# Fitting an antibody to a FeoA-like protein

This site posed a mixed chemical problem: helices bearing both oily and charged side chains lay beside strands whose backbone offered hydrogen bonds. An antibody had to cover the nonpolar surface without stranding the polar groups away from water. The target was a ferrous iron transporter FeoA-like domain-containing protein from Sutterella.

Target sequence: MMNNTPAKTLRRLTDLETGSCASVARIKLDAAEEARLSELGLRPGAEIRRLHGEAGQSILIGVGDGRIGVNFDTAKRIYVF

Starting antibody Fv: VH: QVQLVQSGAEVKKPGSSVKVSCKASGGSVYNAEISWVRQAPGQGLEWMGWIIPRLGLTNYAQKFQGRVIITADESSNTAYMELNSLKSEDTAVYYCAKSNNISSGGFLYLGTFILDIWGQGTMVTVSS VL: DIVLTQTPLSLPVSLGDQASISCRSSQSVLGSIGITLVHWYLQKPGQSPKLLIYKVSNRASGVPDRFSGSGSGTDFTLKISRVEAEDLGVYFCSQSDGSTLLTFGAGTKLELK

The predicted pose of the binder on its target:
């Protein structure tokens, strides 16, 4: 019997609702920035929660026991499931 | 090391407003997370809100939403808290406090929500 | 919102006593990023609060090792193995649930008998 359950939906971090959790899928930043974020725990596979931010604003996220603030333009380049 | 120096004590009438300043030295207000916390005489600590100037973000405790405005001025390296429509129960010492943080490009690492550097406090007395 | 309940509200001691202060959170532990961390502050008379313990059990810089923190879930404890005069004041716990809110307990006044 065939299962037609759809795959996880890829979204931008800017589309994640405040209070919601997600898994980081991809980070489309330059290699140096991506490496620095990875050292702080923001890397593909990481679990995050959106803590604060309204539409068009910078986004505050929780990663592990820390918080990262990401400006809007950078947040548009981070994808989550 | 970072130090936070606040403006002097104020005496206000009910219905008026107060604006307390918090000037940093040895560090940047623009790249910081600055919280405001008050303490009524003989009472505990009450968090009012924070500002993260680099990200253009503010957040306020629900109790103060609509009455408090937290701002920052990069050129003077100073944060401000303005509380409007003052009542006698707003009589308190008002503190600014800072978390440690690391900035890089398009993001700011804020770590755990702790307040490890505090201003000296500003007494605001509201009486008729 | 989180409510932090500190007990006792007043703790009279003699110098050299062991002291224990409790902080209980109304918020339950959630998934991997919903775990809340408790921090402790000391406010000495006439002074601003100062960070004492962060992330449950880590002493801030310059804090003597007679201070220890422990706990998990909703129940957290601060212990002082031998109270000294400089330890007198009001102790506050604080917590955030990973949201934008910071909550303080009501405080525990450590004072001489």
């Amino acid at each position: 019997m065939m299962n037609n359950t759809p795959a996880k939906t890829l979204r931008r971090l800017t589309d994640l609702e405040t209070g919601s959790c997600a898994s980081v899928a991809r980070i489309k930043l330059d290699a140096a920035e991506e490496a620095r974020l990875s050292e702080l725990g923001l890397r593909p596979g990481a679990e995050i929660r959106r803590l604060h931010g309204e539409a068009g604003q910078s986004i505050l996220i929780g990663v592990g026991d820390g918080r990262i603030g990401v400006n809007f333009d950078t947040a548009k380049r981070i994808y989550v499931f | 090391q970072v130090q936070l120096v606040q403006s002097g004590a104020e005496v206000k009438k009910p219905g008026s407003s107060v604006k307390v300043s918090c000037k940093a030295s040895g560090g940047s207000v623009y790249n910081a997370e600055i919280s405001w916390v008050r303490q009524a005489p003989g009472q505990g600590l009450e968090w009012m809100g924070w500002i993260i100037p680099r990200l253009g973000l503010t957040n306020y405790a629900q109790k103060f939403q609509g009455r408090v405005i937290i701002t920052a001025d990069e050129s003077s390296n100073t944060a401000y808290m303005e509380l409007n429509s003052l009542k006698s129960e707003d009589t308190a010492v008002y503190y600014c406090a800072k978390s440690n943080n690391i900035s890089s490009g398009g993001f700011l690492y804020l770590g755990t929500f702790i307040l490890d550097i505090w201003g000296q406090g500003t007494m605001v007395t509201v009486s008729s | 919102d989180i409510v932090l309940t500190q007990t006792p509200l007043s703790l009279p001691v003699s110098l050299g006593d062991q002291a224990s202060i409790s902080c209980r959170s109304s918020q339950s532990v959630l998934g991997s990023i919903g775990i809340t961390l408790v921090h402790w502050y000391l406010q000495k008379p006439g002074q601003s609060p100062k960070l004492l313990i962060y992330k449950v059990s880590n002493r801030a810089s310059g804090v003597p090792d007679r201070f220890s923190g422990s706990g998990s879930g909703t129940d957290f404890t601060l212990k002082i193995s031998r109270v000294e005069a400089e330890d007198l004041g009001v102790y506050f716990c604080s917590q955030s649930d990973g949201s934008t809110l910071l909550t303080f307990g009501a405080g525990t006044k450590l004072e001489l008998k």

All structures and binding effects here were computed, so however plausible, they remain unmeasured predictions. Numbering runs sequentially along each chain.

At the start, heavy-chain F107 in CDR-H3 nestled among target R36, L37, L40, I68 and V70. Heavy-chain L108, L110 and G111 paired their backbones with target G69 and R67, while CDR-H2 covered the region around target H52 and S58. Salt bridges joined heavy-chain E33 to target R67 and light-chain K55 to target D65. Each step mutated the baseline, meaning the best design so far.

## Step 1: Heavy-chain G106N

Heavy-chain G106N was predicted to strengthen binding and entered the baseline. The glycine backbone had hydrogen-bonded to target E33 and N71. Asparagine gave up those bonds and rested against target E33, which also gained a hydrogen bond from heavy-chain S104. Fuller engagement of this helical glutamate may have outweighed the losses.

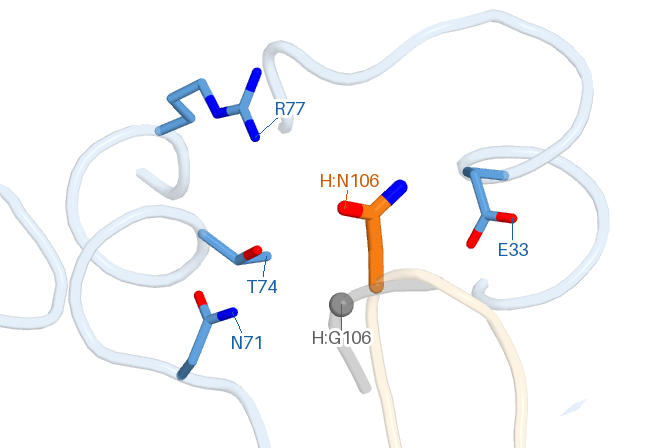
Heavy-chain G106N near target E33 and N71, with the old side chain gray, the new one orange and target residues blue. These views use one predicted model apiece and draw its polar contacts as dashes; only those that persist from model to model count as bonds in the text.

## Step 2: Heavy-chain L110W and G111H, light-chain G31N

With these mutations, the modelled interface deteriorated sharply. The tryptophan reached target L60, and the asparagine bonded to the backbone of target G64. The histidine, however, traded glycine's backbone bonds with target R67 for a hydrogen bond to target D65. The added bulk may have disturbed the backbone pairing, though no mutation was tested alone.

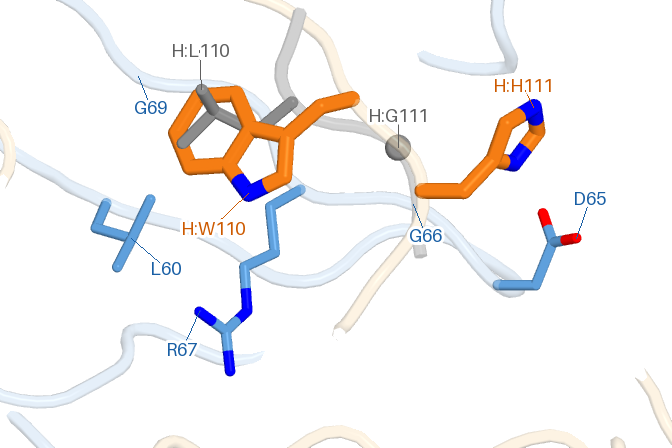
Heavy-chain L110W and G111H with target L60, D65 and R67.

## Step 3: Light-chain G31D, S32G and I33V

This CDR-L1 trio was predicted to be harmless but no better, so the baseline stood. Light-chain I33 had touched target E47, I48, R49 and G62, of which the shorter valine kept only R49. The aspartate formed a salt bridge with that same arginine, possibly offsetting the reduced packing.

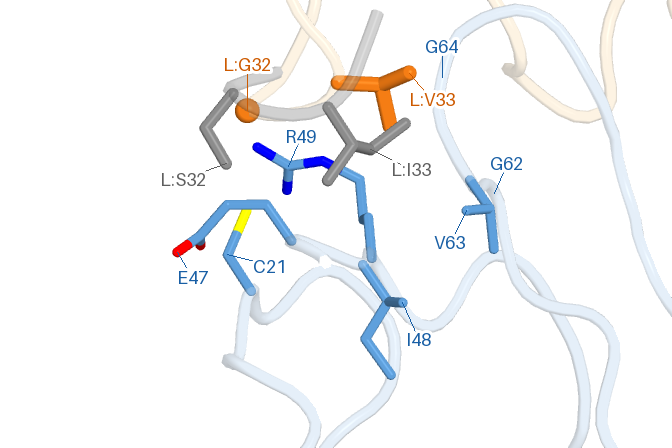
Light-chain I33V and S32G beside target E47, I48, R49 and G62.

## Step 4: Heavy-chain L108K and G111S, light-chain T100V

A large predicted loss ruled out this combination. Heavy-chain L108 and G111 had made backbone hydrogen bonds to target G69 and R67, whereas their replacements only grazed the strand. The valine kept target L51 but lost H52. Disrupted pairing seemed a likely cause, perhaps aggravated by placing lysine's charge near nonpolar surface.

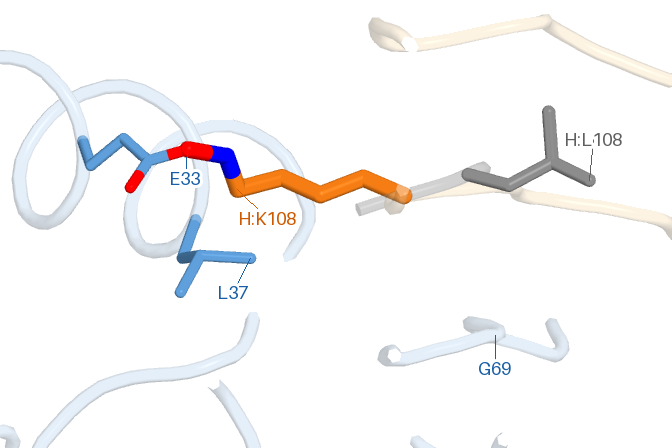
Heavy-chain L108K with target E33, L37 and G69.

## Step 5: Heavy-chain S103A

Heavy-chain S103A was expected neither to help nor to hurt, and was not kept. Neither residue made lasting contact with the target, suggesting that the hydroxyl was dispensable.

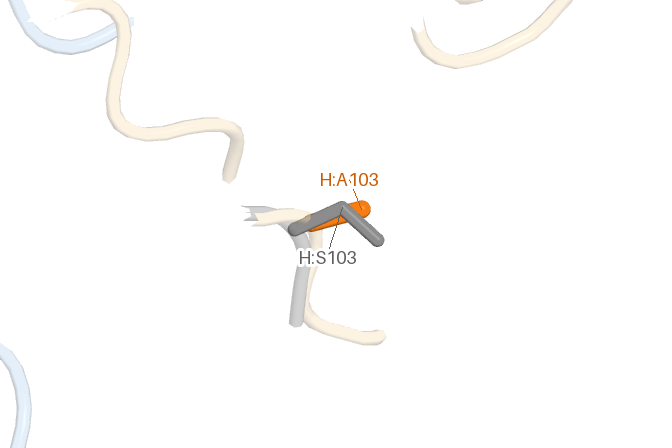
Heavy-chain S103A, with no target residue near enough to show.

## Step 6: Light-chain S32F, I33P and K55G

Together, these mutations were predicted to weaken binding greatly and were dropped. Glycine erased the lysine's salt bridge to target D65. The proline lay against target R36, away from isoleucine's patch around target R49, and the phenylalanine brushed target L40. Heavy-chain contacts also disappeared, suggesting that the whole antibody had shifted.

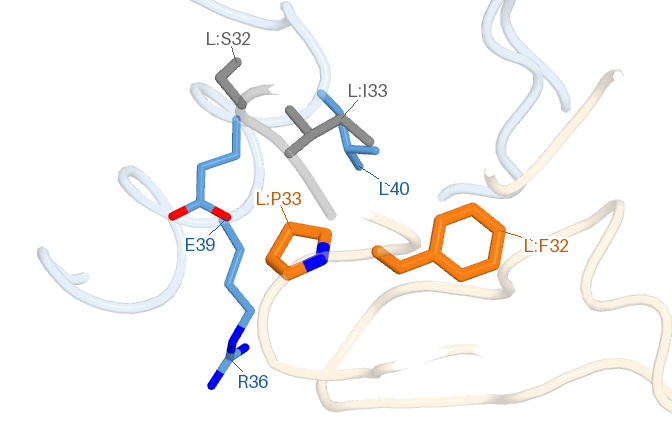
Light-chain I33P and S32F near target R36, E39 and L40, with the old binder laid onto the new pose.

## Step 7: Heavy-chain A32L and T112S, light-chain T100L

The modelled interface held roughly level, leaving the baseline in place. Light-chain L100 added target L60 to threonine's contacts with target L51 and H52. Heavy-chain S112 lost a hydrogen bond to the backbone of target D65, and heavy-chain position 32 stayed out of contact. These effects may have cancelled, or each may have been small.

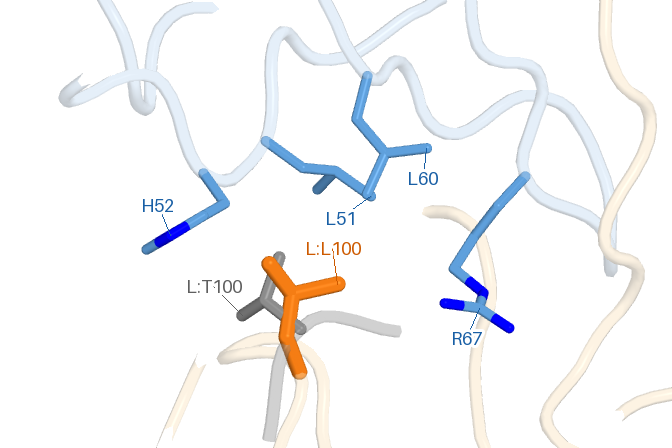
Light-chain T100L among target L51, H52, L60 and R67.

## Step 8: Heavy-chain G111E, T112S and F113G

Changing these consecutive residues brought no predicted gain or loss, and none was retained. Phenylalanine's packing against target R67 vanished, as did glycine's backbone-to-backbone bond. Yet the glutamate's backbone and the new serine both hydrogen-bonded to that arginine. This stretch apparently tolerated change when polar contact with it survived.

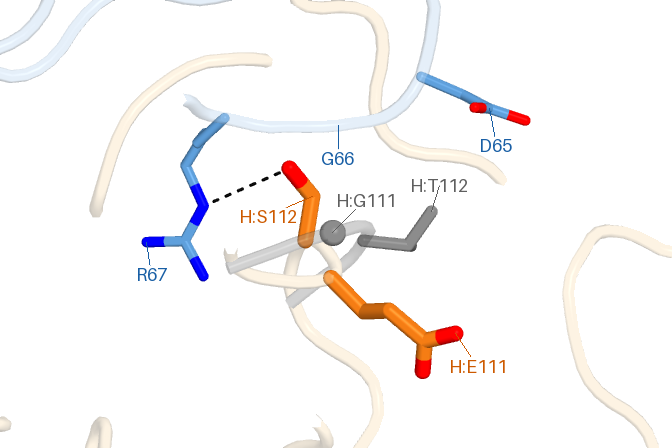
Heavy-chain T112S and G111E alongside target D65, G66 and R67.

## Step 9: Light-chain G31D

On its own, light-chain G31D left predicted binding about the same and was set aside. Aspartate again formed a salt bridge with target R49, which glycine had only skimmed. Such a pair may barely repay the cost of shedding water, and heavy-chain L110 also lost a hydrogen bond to target R67.

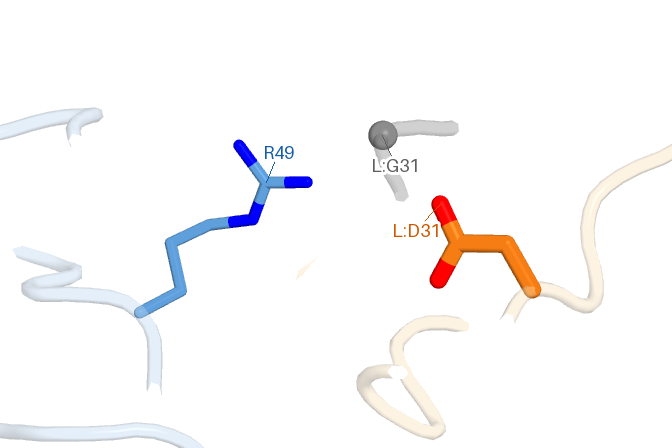
Light-chain G31D and target R49, with the old binder laid onto the new pose.

## Step 10: Heavy-chain F107P

Heavy-chain F107P was predicted to be very harmful, so phenylalanine stayed. Its ring had pressed against target R36, L37, L40 and I68, while proline found no stable contact. Vacating that largely hydrophobic patch probably drove the loss. Proline may also have reshaped the loop, since heavy-chain S104 and N106 let go of target E33.

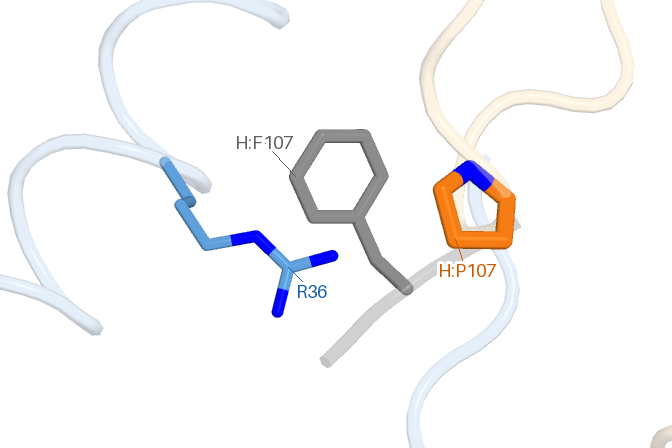
Heavy-chain F107P and target R36, with the old binder laid onto the new pose.

## Step 11: Heavy-chain L57F and F107L, light-chain S99T

This set was expected to hurt badly and was discarded. Of the patch that heavy-chain F107 had covered, leucine reached only target L37. The threonine lost serine's contact with target R67. Heavy-chain F57 spread more widely than its predecessor, reaching target H52 and L60, without rescuing the design. Losing the CDR-H3 ring was a plausible cause, though not isolated here.

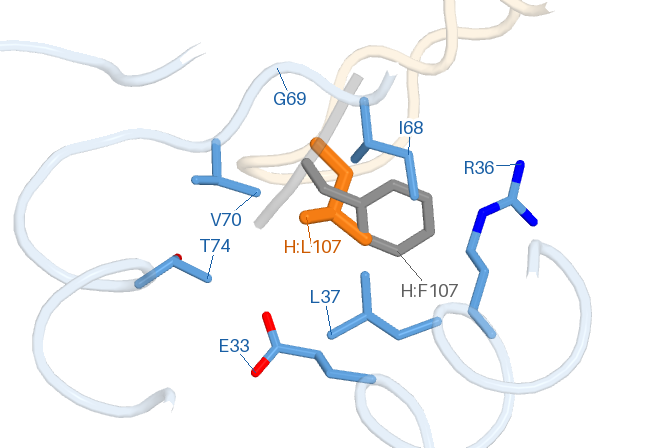
Heavy-chain F107L with target R36, L37, I68 and V70.

## Step 12: Heavy-chain L55K, L57K and L110I

Replacing these leucines produced a steep predicted loss, and the baseline was unchanged. Heavy-chain L55 and L57 had covered target Q57, S58, G69 and V70, while heavy-chain L110 held target R67. The variant could not be placed reliably on the target, so its contacts offered no explanation.

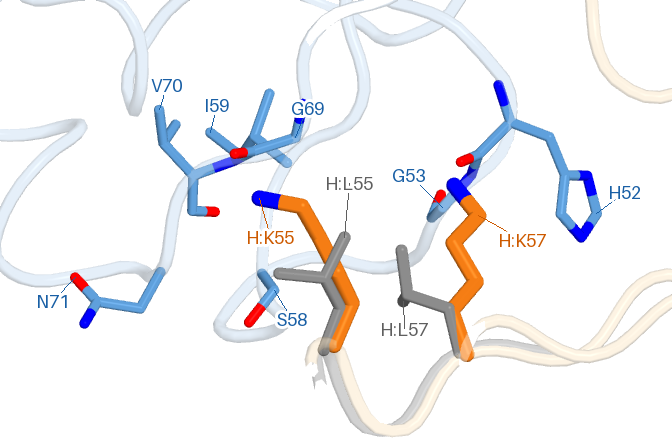
Heavy-chain L55K and L57K laid onto the earlier pose, near target H52, S58, G69 and V70.

## Step 13: Heavy-chain L55F

Heavy-chain L55F was predicted to be harmless, with no advantage to carry forward. The ring preserved leucine's packing against target S58, G69 and V70 and added N71, but the backbone bond to target S58 disappeared. The position seemed to accept either hydrophobic shape.

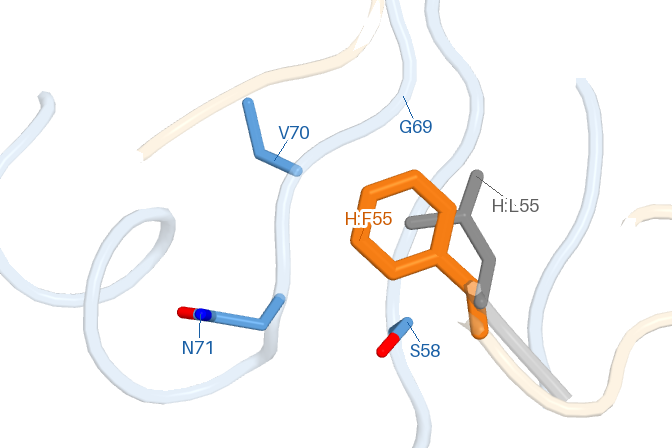
Heavy-chain L55F beside target S58, G69, V70 and N71.

## Step 14: Heavy-chain L57Q

The modelled interface neither improved nor deteriorated with heavy-chain L57Q, so leucine remained. It had leaned on target Q57 and S58, whereas glutamine touched target H52 and bonded to the backbone of target S58. Heavy-chain L55 lost its own bond to that serine, suggesting an even trade.

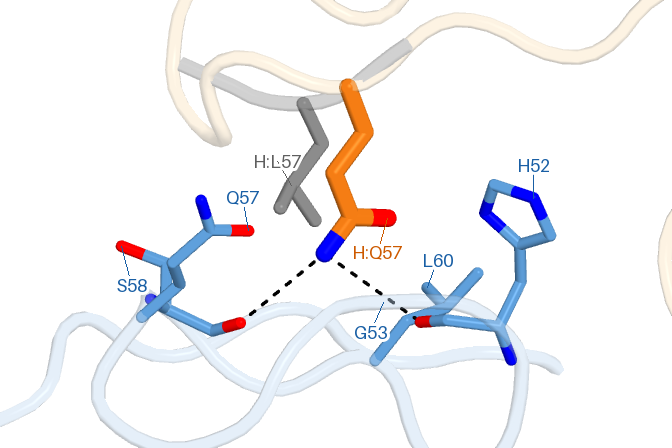
Heavy-chain L57Q near target H52, Q57 and S58.

## Step 15: Heavy-chain G105P, light-chain G98P and L101R

These mutations gave a predicted gain and were kept. Heavy-chain P105 settled against target E33, which glycine had scarcely reached. Heavy-chain N106 added a backbone bond to that glutamate and contact with target L29, while heavy-chain F107 also met target E33. Light-chain position 98 remained marginal, and light-chain position 101 stayed out of contact. Proline may have steadied CDR-H3 in a useful shape, but the light-chain mutations could have contributed indirectly.

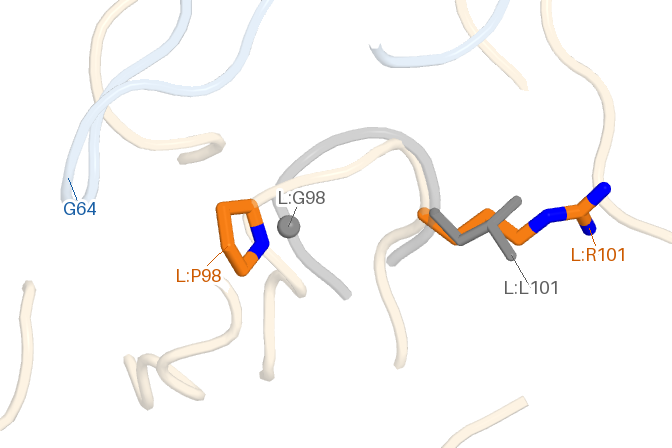
Light-chain G98P and L101R with target G64.

## The resulting design

The best design overall combined heavy-chain G105P and G106N with light-chain G98P and L101R. Its interface was modelled with confidence, and it was predicted to bind more strongly than the start.

Final sequence: VH: QVQLVQSGAEVKKPGSSVKVSCKASGGSVYNAEISWVRQAPGQGLEWMGWIIPRLGLTNYAQKFQGRVIITADESSNTAYMELNSLKSEDTAVYYCAKSNNISSPNFLYLGTFILDIWGQGTMVTVSS VL: DIVLTQTPLSLPVSLGDQASISCRSSQSVLGSIGITLVHWYLQKPGQSPKLLIYKVSNRASGVPDRFSGSGSGTDFTLKISRVEAEDLGVYFCSQSDPSTRLTFGAGTKLELK

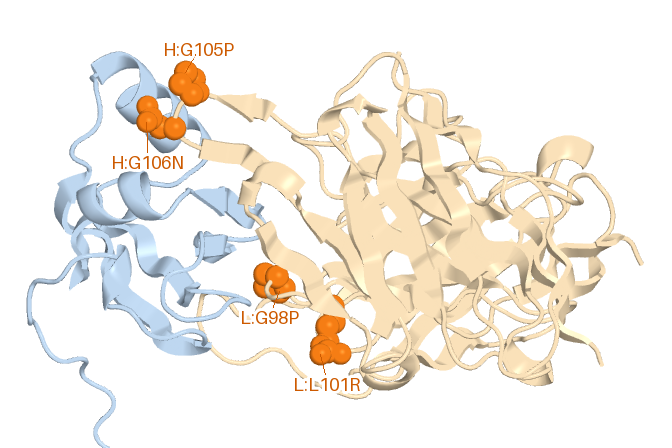
The final complex, with the target pale blue, the antibody pale orange and the mutated side chains as orange spheres.

## What this target wants

The predictions favored a large aromatic side chain at heavy-chain 107, covering target L37, L40 and I68. Just before it, they favored asparagine at heavy-chain 106 and, within a combined change, proline at heavy-chain 105, both against target E33.

The best design also preserved backbone pairing from heavy-chain L108, L110 and G111 to target G69 and R67, plus the salt bridges from heavy-chain E33 and light-chain K55. Heavy-chain 55 accepted leucine or phenylalanine, and heavy-chain 57 leucine or glutamine.

The clearest mutation to avoid was heavy-chain F107P. The predictions also disfavored combinations that put lysines into CDR-H2, stripped heavy-chain 111 of all hydrogen bonding to target R67, or remodelled CDR-L1 while removing light-chain K55. An extra salt bridge to target R49 brought no predicted benefit.